Side-chain swaps in a nanobody directed at a bacterial sulfur carrier

A glycine at the very end of the chain marks the site on this target, the sulfur carrier subunit of bacterial molybdopterin synthase. The binder is a nanobody, with three variable loops (CDR1 to CDR3) on a conserved framework. None of these designs has been made or assayed, and all structures and binding effects are computed.

Target sequence: MADTATVRIPTPLRTLTGGQDEVKAAGGTVGELIENLEKSYPGIRDRLLDEKGVRRFVNIFVGDEDIRFLDGLKTPVKGGDQVAIVPAIAGG

Starting nanobody: EVQLVESGGGLVQPGGSLRLSCAASGFTFGEASMSWVRQAPGKGLEWIGRIRRGEPPKYNPSLKSLVTISRDNSKNTLYLQMNSLRAEDTATYYCAKDIRVRFRYGPIYAMDYWGQGTTVTVSS

A model of the two together, with the target as the first chain:
Amino acid sequence: MADTATVRIPTPLRTLTGGQDEVKAAGGTVGELIENLEKSYPGIRDRLLDEKGVRRFVNIFVGDEDIRFLDGLKTPVKGGDQVAIVPAIAGG
Amino acid sequence: EVQLVESGGGLVQPGGSLRLSCAASGFTFGEASMSWVRQAPGKGLEWIGRIRRGEPPKYNPSLKSLVTISRDNSKNTLYLQMNSLRAEDTATYYCAKDIRVRFRYGPIYAMDYWGQGTTVTVSS
């Protein structure tokens, strides 16, 4: 698709992407992008989401911004955008 | 460029001990916040602990009694000492370089750079 974003995959999840550290995915929002990733790489959705949304040890960035400070899974994603999946833990 | 290379994994008997190493390059090691993370087969990621300059190591409470994190700044090397290993400790162990990100709900420590992992198998 001409309107795909580049998704950076952290090392621990690369077994699901065949070793790729970056993959292309379509979707107008982060949520759609994750559903489309799941179609290409079965199992990846469950590593990123649970029944409450994005998992606690997972952060998703569009550009330099954590989607939690944007619109969450409804955050818009445009063709050419960079999306990063970044494991993280809260302070303290 | 940031590089992290774990070593020291292998097969170990239940009850045994193992020390993992993480050789670091491409950044000022002594100033960095570093974490150990593991992933058992078919499981999610589990944070083990963190070490930062000027602070004692911080541990996942469920693992605190089993592990010790240390580092040698003269060798740019991070260590994970594991004792009394059990079959459930079988996992790939990763070192990671953290960055602190201010967040409206408190600080968060993102793991931007990861090693390739070293595999520990605990089996008879």

Numbering is sequential along each chain and follows no antibody scheme. Initially, the binder's framework residues Val37, Leu45, Trp47, Tyr94 and Trp114 cover a largely nonpolar target patch comprising Thr11, Pro12, Phe57, Pro87 and Ile89, while CDR3 pairs backbone to backbone with the target's tail. Each mutant is built on and compared with the incumbent, the best design so far.

The predicted effect of Ile108→Leu in CDR3 is to reduce binding. Isoleucine rests against target Ala90, whereas the leucine mutant cannot be placed reliably. The two are similarly hydrophobic, so shape may matter here.

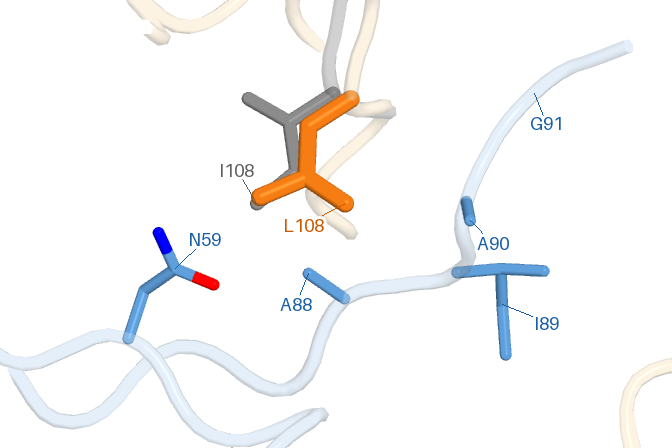
Ile108→Leu near target Asn59 and Ala88 to Gly91, with the old side chain gray, the new one orange and target residues blue. Here and below, any dashes link polar atoms that lie close in one sampled model; some don't hold up in repeat predictions, and the text doesn't count them.

In silico, Arg104→Met in CDR3 should lower affinity. Arginine lies against target Phe69, and methionine leaves the docking uncertain. An attraction between the positive charge and the aromatic ring may be lost.

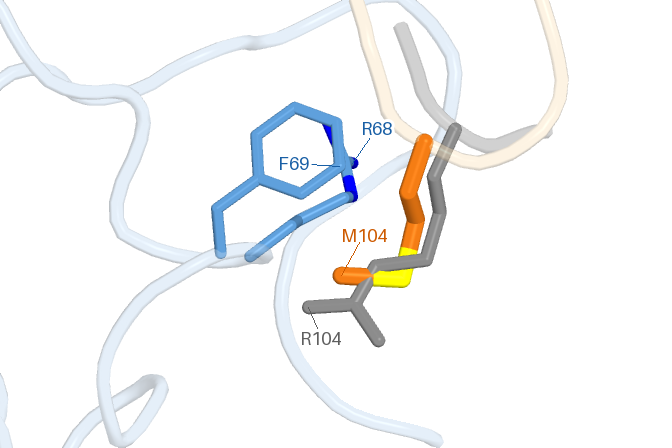
Arg104→Met overlaid on the earlier pose, beside target Arg68 and Phe69.

With Lys58→Thr/Pro107→Leu introduced in CDR2 and CDR3, modelled affinity rises, and this mutant becomes the incumbent. Lys58 and the backbone of Pro107 hydrogen-bond to the backbones of target Gly92 and Gly91, respectively, but neither replacement holds a lasting contact. Instead the binder shifts, bringing Val37 and Leu45 onto target Ile89 and Trp47 onto Gly92, while giving up some packing on target Pro12, Asp66 and Pro87. This reseating may explain the gain, which cannot be assigned to either swap.

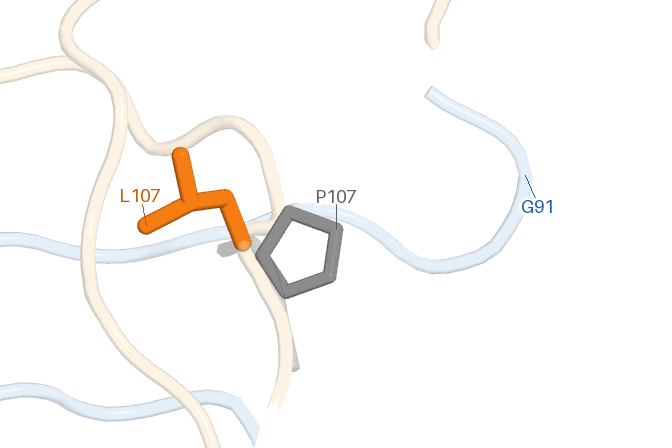
Pro107→Leu beside target Gly91.

If Ile108→Arg is made, the binder is expected to bind far better, and the swap is carried forward. In the shifted pose, isoleucine only grazes target Ala88. Arginine lies against target Phe57 and Ala88 and hydrogen-bonds to Asn59 and the backbone of Arg56, although binder Val101 loses touch with Asn59. Its reach and multiple hydrogen-bond donors apparently outweigh repulsion from target Arg56 and Arg68.

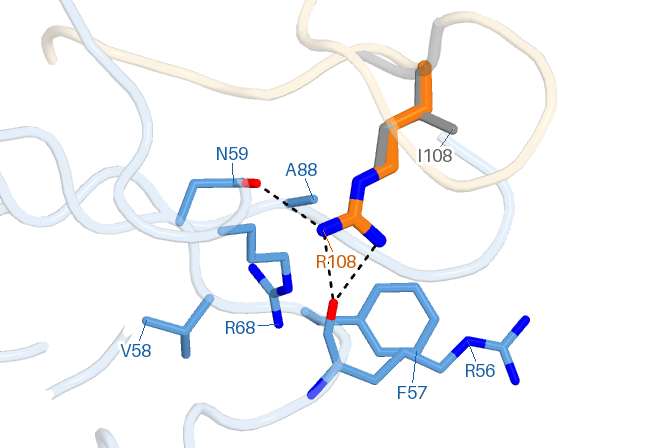
Ile108→Arg among target Arg56, Phe57, Asn59, Arg68 and Ala88.

In the CDR3 mutant Arg100→Lys/Asp112→Ala, predicted recognition is far poorer than in the incumbent. Arg100 has no stable target partner, while Asp112 touches target Val86 and hydrogen-bonds through its own backbone to target Arg8. The mutant has no dependable pose, and this pair alone cannot separate the two effects.

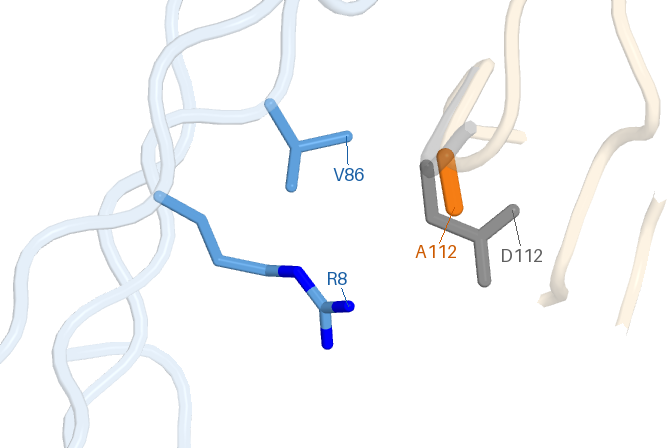
Asp112→Ala beside target Arg8 and Val86.

What Arg108→Lys does to computed binding is weaken it. Lysine keeps the hydrogen bond to the backbone of target Arg56 but loses Asn59, Phe57 and Ala88, and a new contact between binder Ile99 and target Phe61 does not compensate. Positive charge alone seems insufficient without arginine's broad guanidinium group, which can bridge two acceptors.

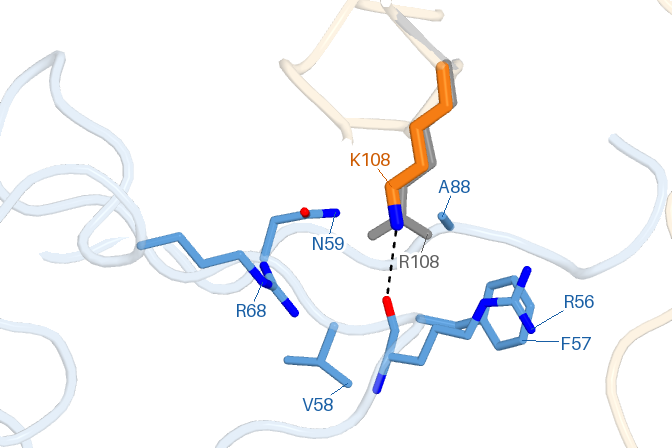
Arg108→Lys among target Arg56, Phe57, Asn59 and Ala88.

By calculation, Arg50→Thr/Asp112→Glu should sharply lower affinity. Arg50 in CDR2 merely brushes target Gly92, and glutamate keeps the charge near target Arg8 and Val86 while adding length. No convincing complex emerges, and either swap could be responsible.

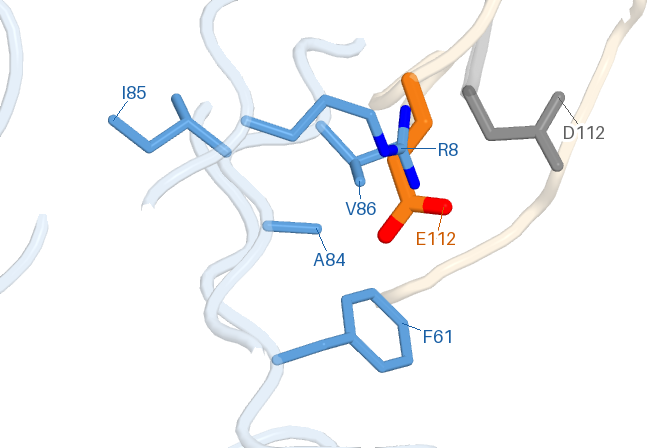
Asp112→Glu overlaid on the earlier pose, near target Arg8, Phe61 and Val86.

With Asp112→Ala introduced alone, predicted affinity falls steeply and the pose becomes uncertain. This swap is therefore enough to account for the earlier loss alongside Arg100→Lys. Alanine could still make the backbone hydrogen bond to target Arg8, so the aspartate side chain presumably matters, perhaps by packing against Val86, shaping the loop or complementing the charge of Arg8.

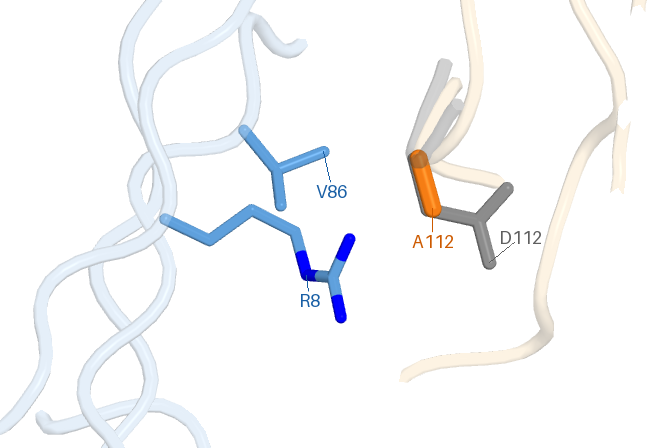
Asp112→Ala with target Arg8 and Val86.

If Arg104→Ala/Asp112→Ala is made, binding is expected to be far worse. Removing Arg104, which now sits near the like-charged target Arg56, might ease repulsion. Any such relief fails to offset the missing aspartate, and the mutant finds no clear placement.

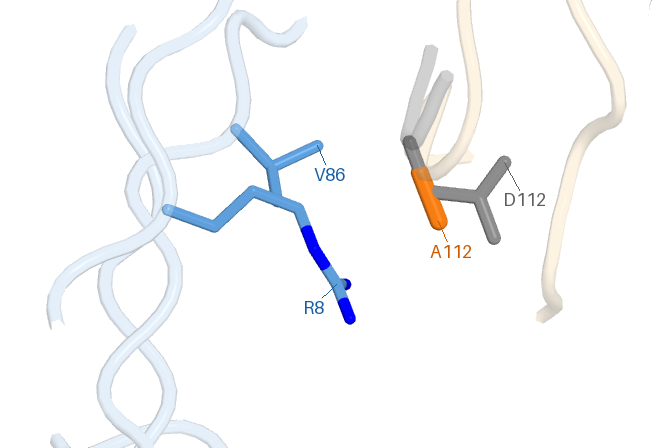
The Asp112→Ala swap of this pair, near target Arg8 and Val86.

In the CDR3 mutant Met111→Asp, modelled recognition is much poorer. Methionine pairs its backbone with that of target Pro87 and leans on Ile89, whereas aspartate yields no reliable complex. Burying a carboxylate against this nonpolar surface is probably costly.

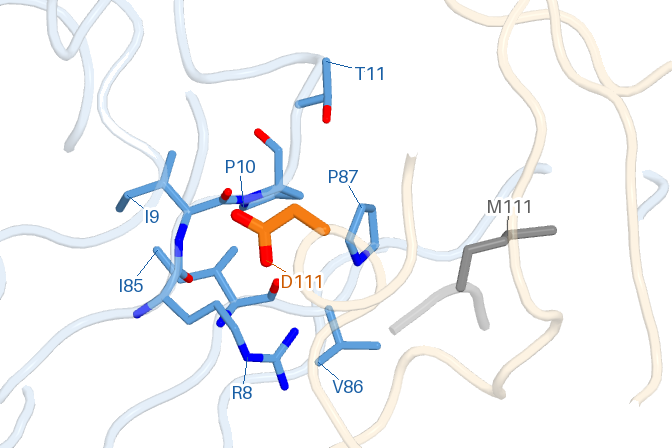
Met111→Asp overlaid on the earlier pose, near target Arg8 to Thr11 and Ile85 to Pro87.

The computed effect of Arg108→Asp/Met111→Phe is a large reduction in binding, with the pose unresolved. Aspartate cannot donate arginine's hydrogen bonds to target Arg56 and Asn59, and a rigid ring may fit against target Ile89 less readily than methionine. Their shares of the loss are unknown.

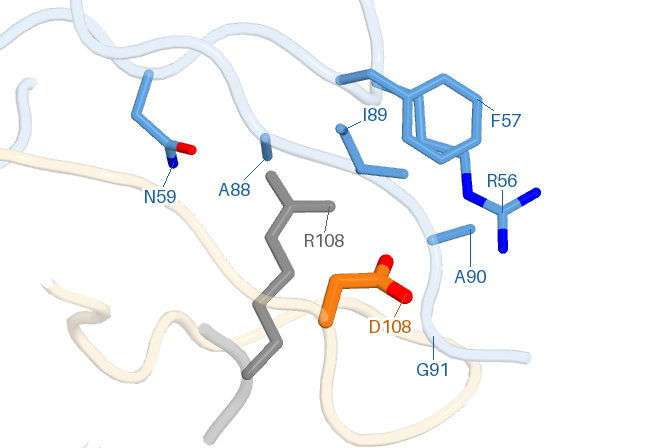
Arg108→Asp near target Arg56, Phe57, Asn59 and Ala88 to Gly91.

In silico, Phe103→Tyr/Arg104→Lys in CDR3 should leave affinity about the same, so the incumbent stays. Tyrosine trades packing against target Arg56 for a hydrogen bond to it, and lysine no longer lingers near that residue's charge. This part of the loop appears to tolerate conservative changes.

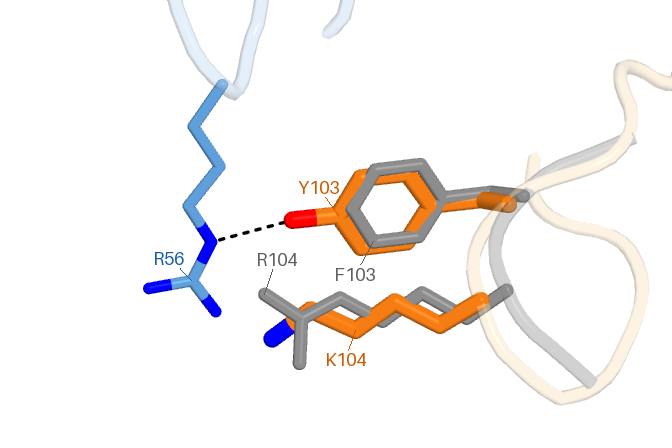
Phe103→Tyr/Arg104→Lys beside target Arg56.

With Arg102→Lys/Arg108→Leu introduced in CDR3, predicted affinity drops sharply and no trustworthy pose remains. Arg102 lies against target Phe69, where lysine may stack less well. Leucine cannot supply side-chain hydrogen bonds to target Arg56 and Asn59, a plausible cause that this pair does not isolate.

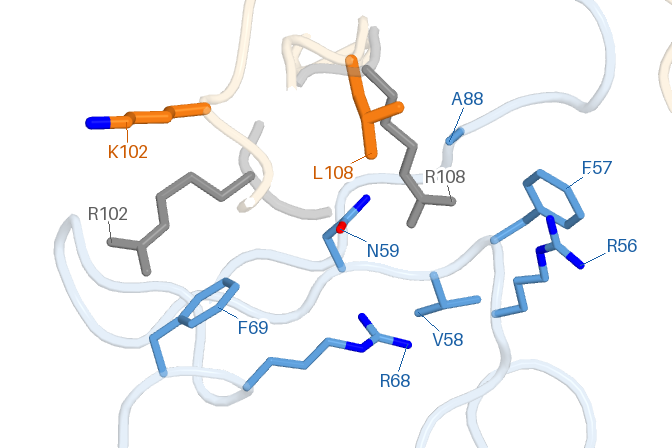
Arg102→Lys/Arg108→Leu overlaid on the earlier pose, near target Arg56, Asn59, Phe69 and Ala88.

If Arg108→Ile/Tyr113→Trp is made, the binder is predicted to bind far worse, with no settled docking. The first swap undoes the large earlier gain and may suffice to explain this. The effect of a bulkier ring at CDR3 position 113, against target Arg8, remains unknown.

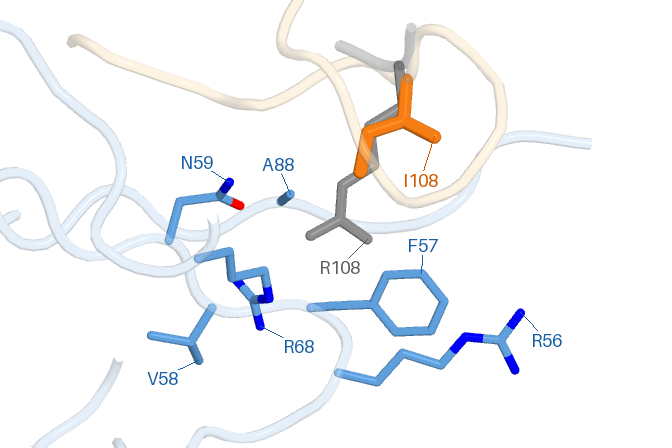
Arg108→Ile among target Arg56, Phe57, Asn59 and Ala88.

In the Tyr113→Phe mutant, computed recognition roughly equals that of the incumbent, which is retained. Phenylalanine still rests on target Arg8, suggesting that the hydroxyl is dispensable. Binder Arg108 loses its contact with target Phe57 at no evident cost.

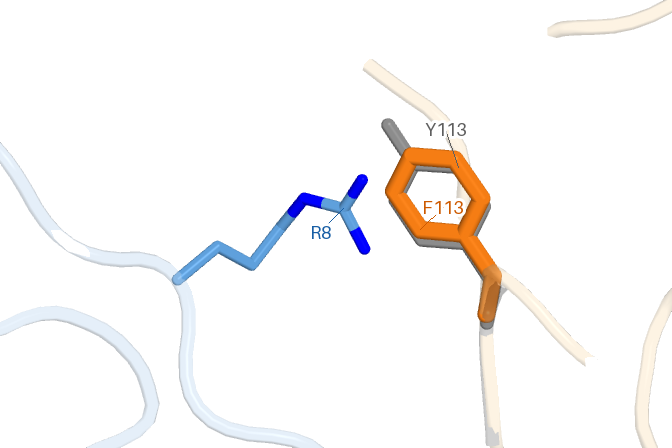
Tyr113→Phe beside target Arg8.

What Tyr113→Ser does to predicted binding is greatly reduce it. Serine removes the ring that meets target Arg8, and the complex becomes ill defined. Since phenylalanine is tolerated, an aromatic face against that arginine is probably what counts.

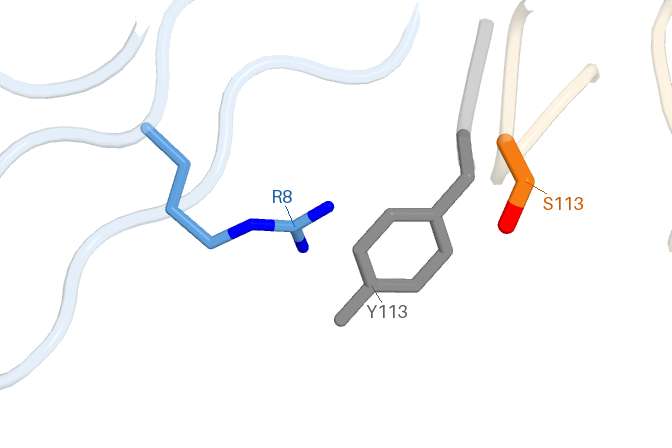
Tyr113→Ser beside target Arg8.

By calculation, Ile99→Val/Asp112→Ser in CDR3 should lower affinity substantially. Both original residues touch target Val86, and the smaller pair gives no credible pose. The result fits a need for aspartate at 112, though shortening Ile99 may contribute.

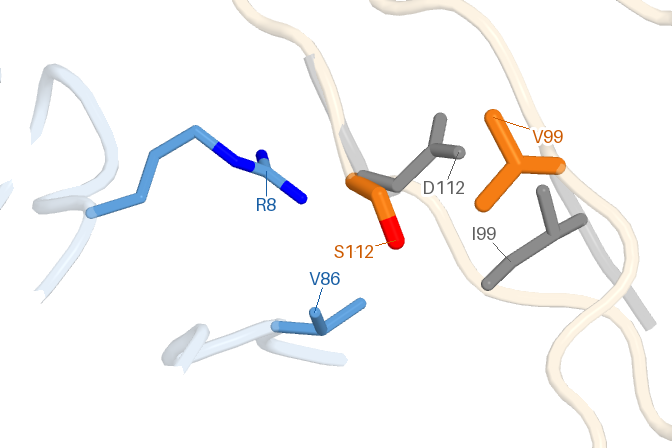
Ile99→Val/Asp112→Ser near target Arg8 and Val86.

With Arg50→Asn introduced, modelled affinity falls steeply and the binder cannot be positioned with confidence. The arginine's faint contact with target Gly92 does not explain so large a loss. This sensitivity also cautions against blaming glutamate for the Arg50→Thr/Asp112→Glu result.

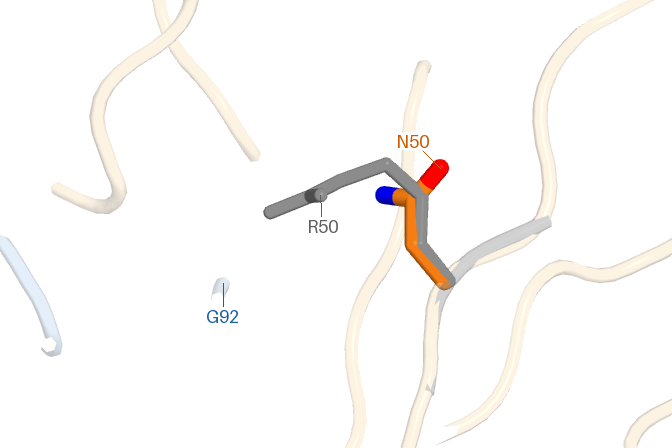
Arg50→Asn overlaid on the earlier pose, near target Gly92.

The best design overall carries Lys58→Thr/Pro107→Leu/Ile108→Arg. Its interface is modelled with confidence, and it is predicted to bind far better than the starting nanobody.

Final nanobody: EVQLVESGGGLVQPGGSLRLSCAASGFTFGEASMSWVRQAPGKGLEWIGRIRRGEPPTYNPSLKSLVTISRDNSKNTLYLQMNSLRAEDTATYYCAKDIRVRFRYGLRYAMDYWGQGTTVTVSS

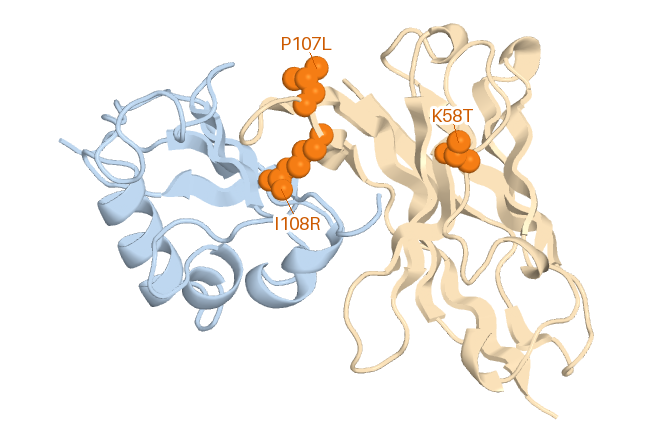
The whole final complex, with the target pale blue, the binder pale orange and side chains that differ from the start as orange spheres.

The predictions favor a binder whose nonpolar framework residues, Val37, Leu45, Trp47 and Trp114, cover the target around Pro12, Pro87 and Ile89, with Thr58 and Leu107 adopted as a pair. In CDR3 they favor arginine at 108 to bridge target Asn59 and the Arg56 backbone, methionine at 111 against Ile89, aspartate at 112 beside Arg8 and Val86, and tyrosine or phenylalanine at 113 against Arg8. Binder Arg50 is best kept despite its slight contact, while positions 103 and 104 accept a conservative pair of swaps. The changes to avoid are lysine or an aliphatic residue at 108, a negative charge at 111, loss of the aspartate at 112 and removal of the ring at 113.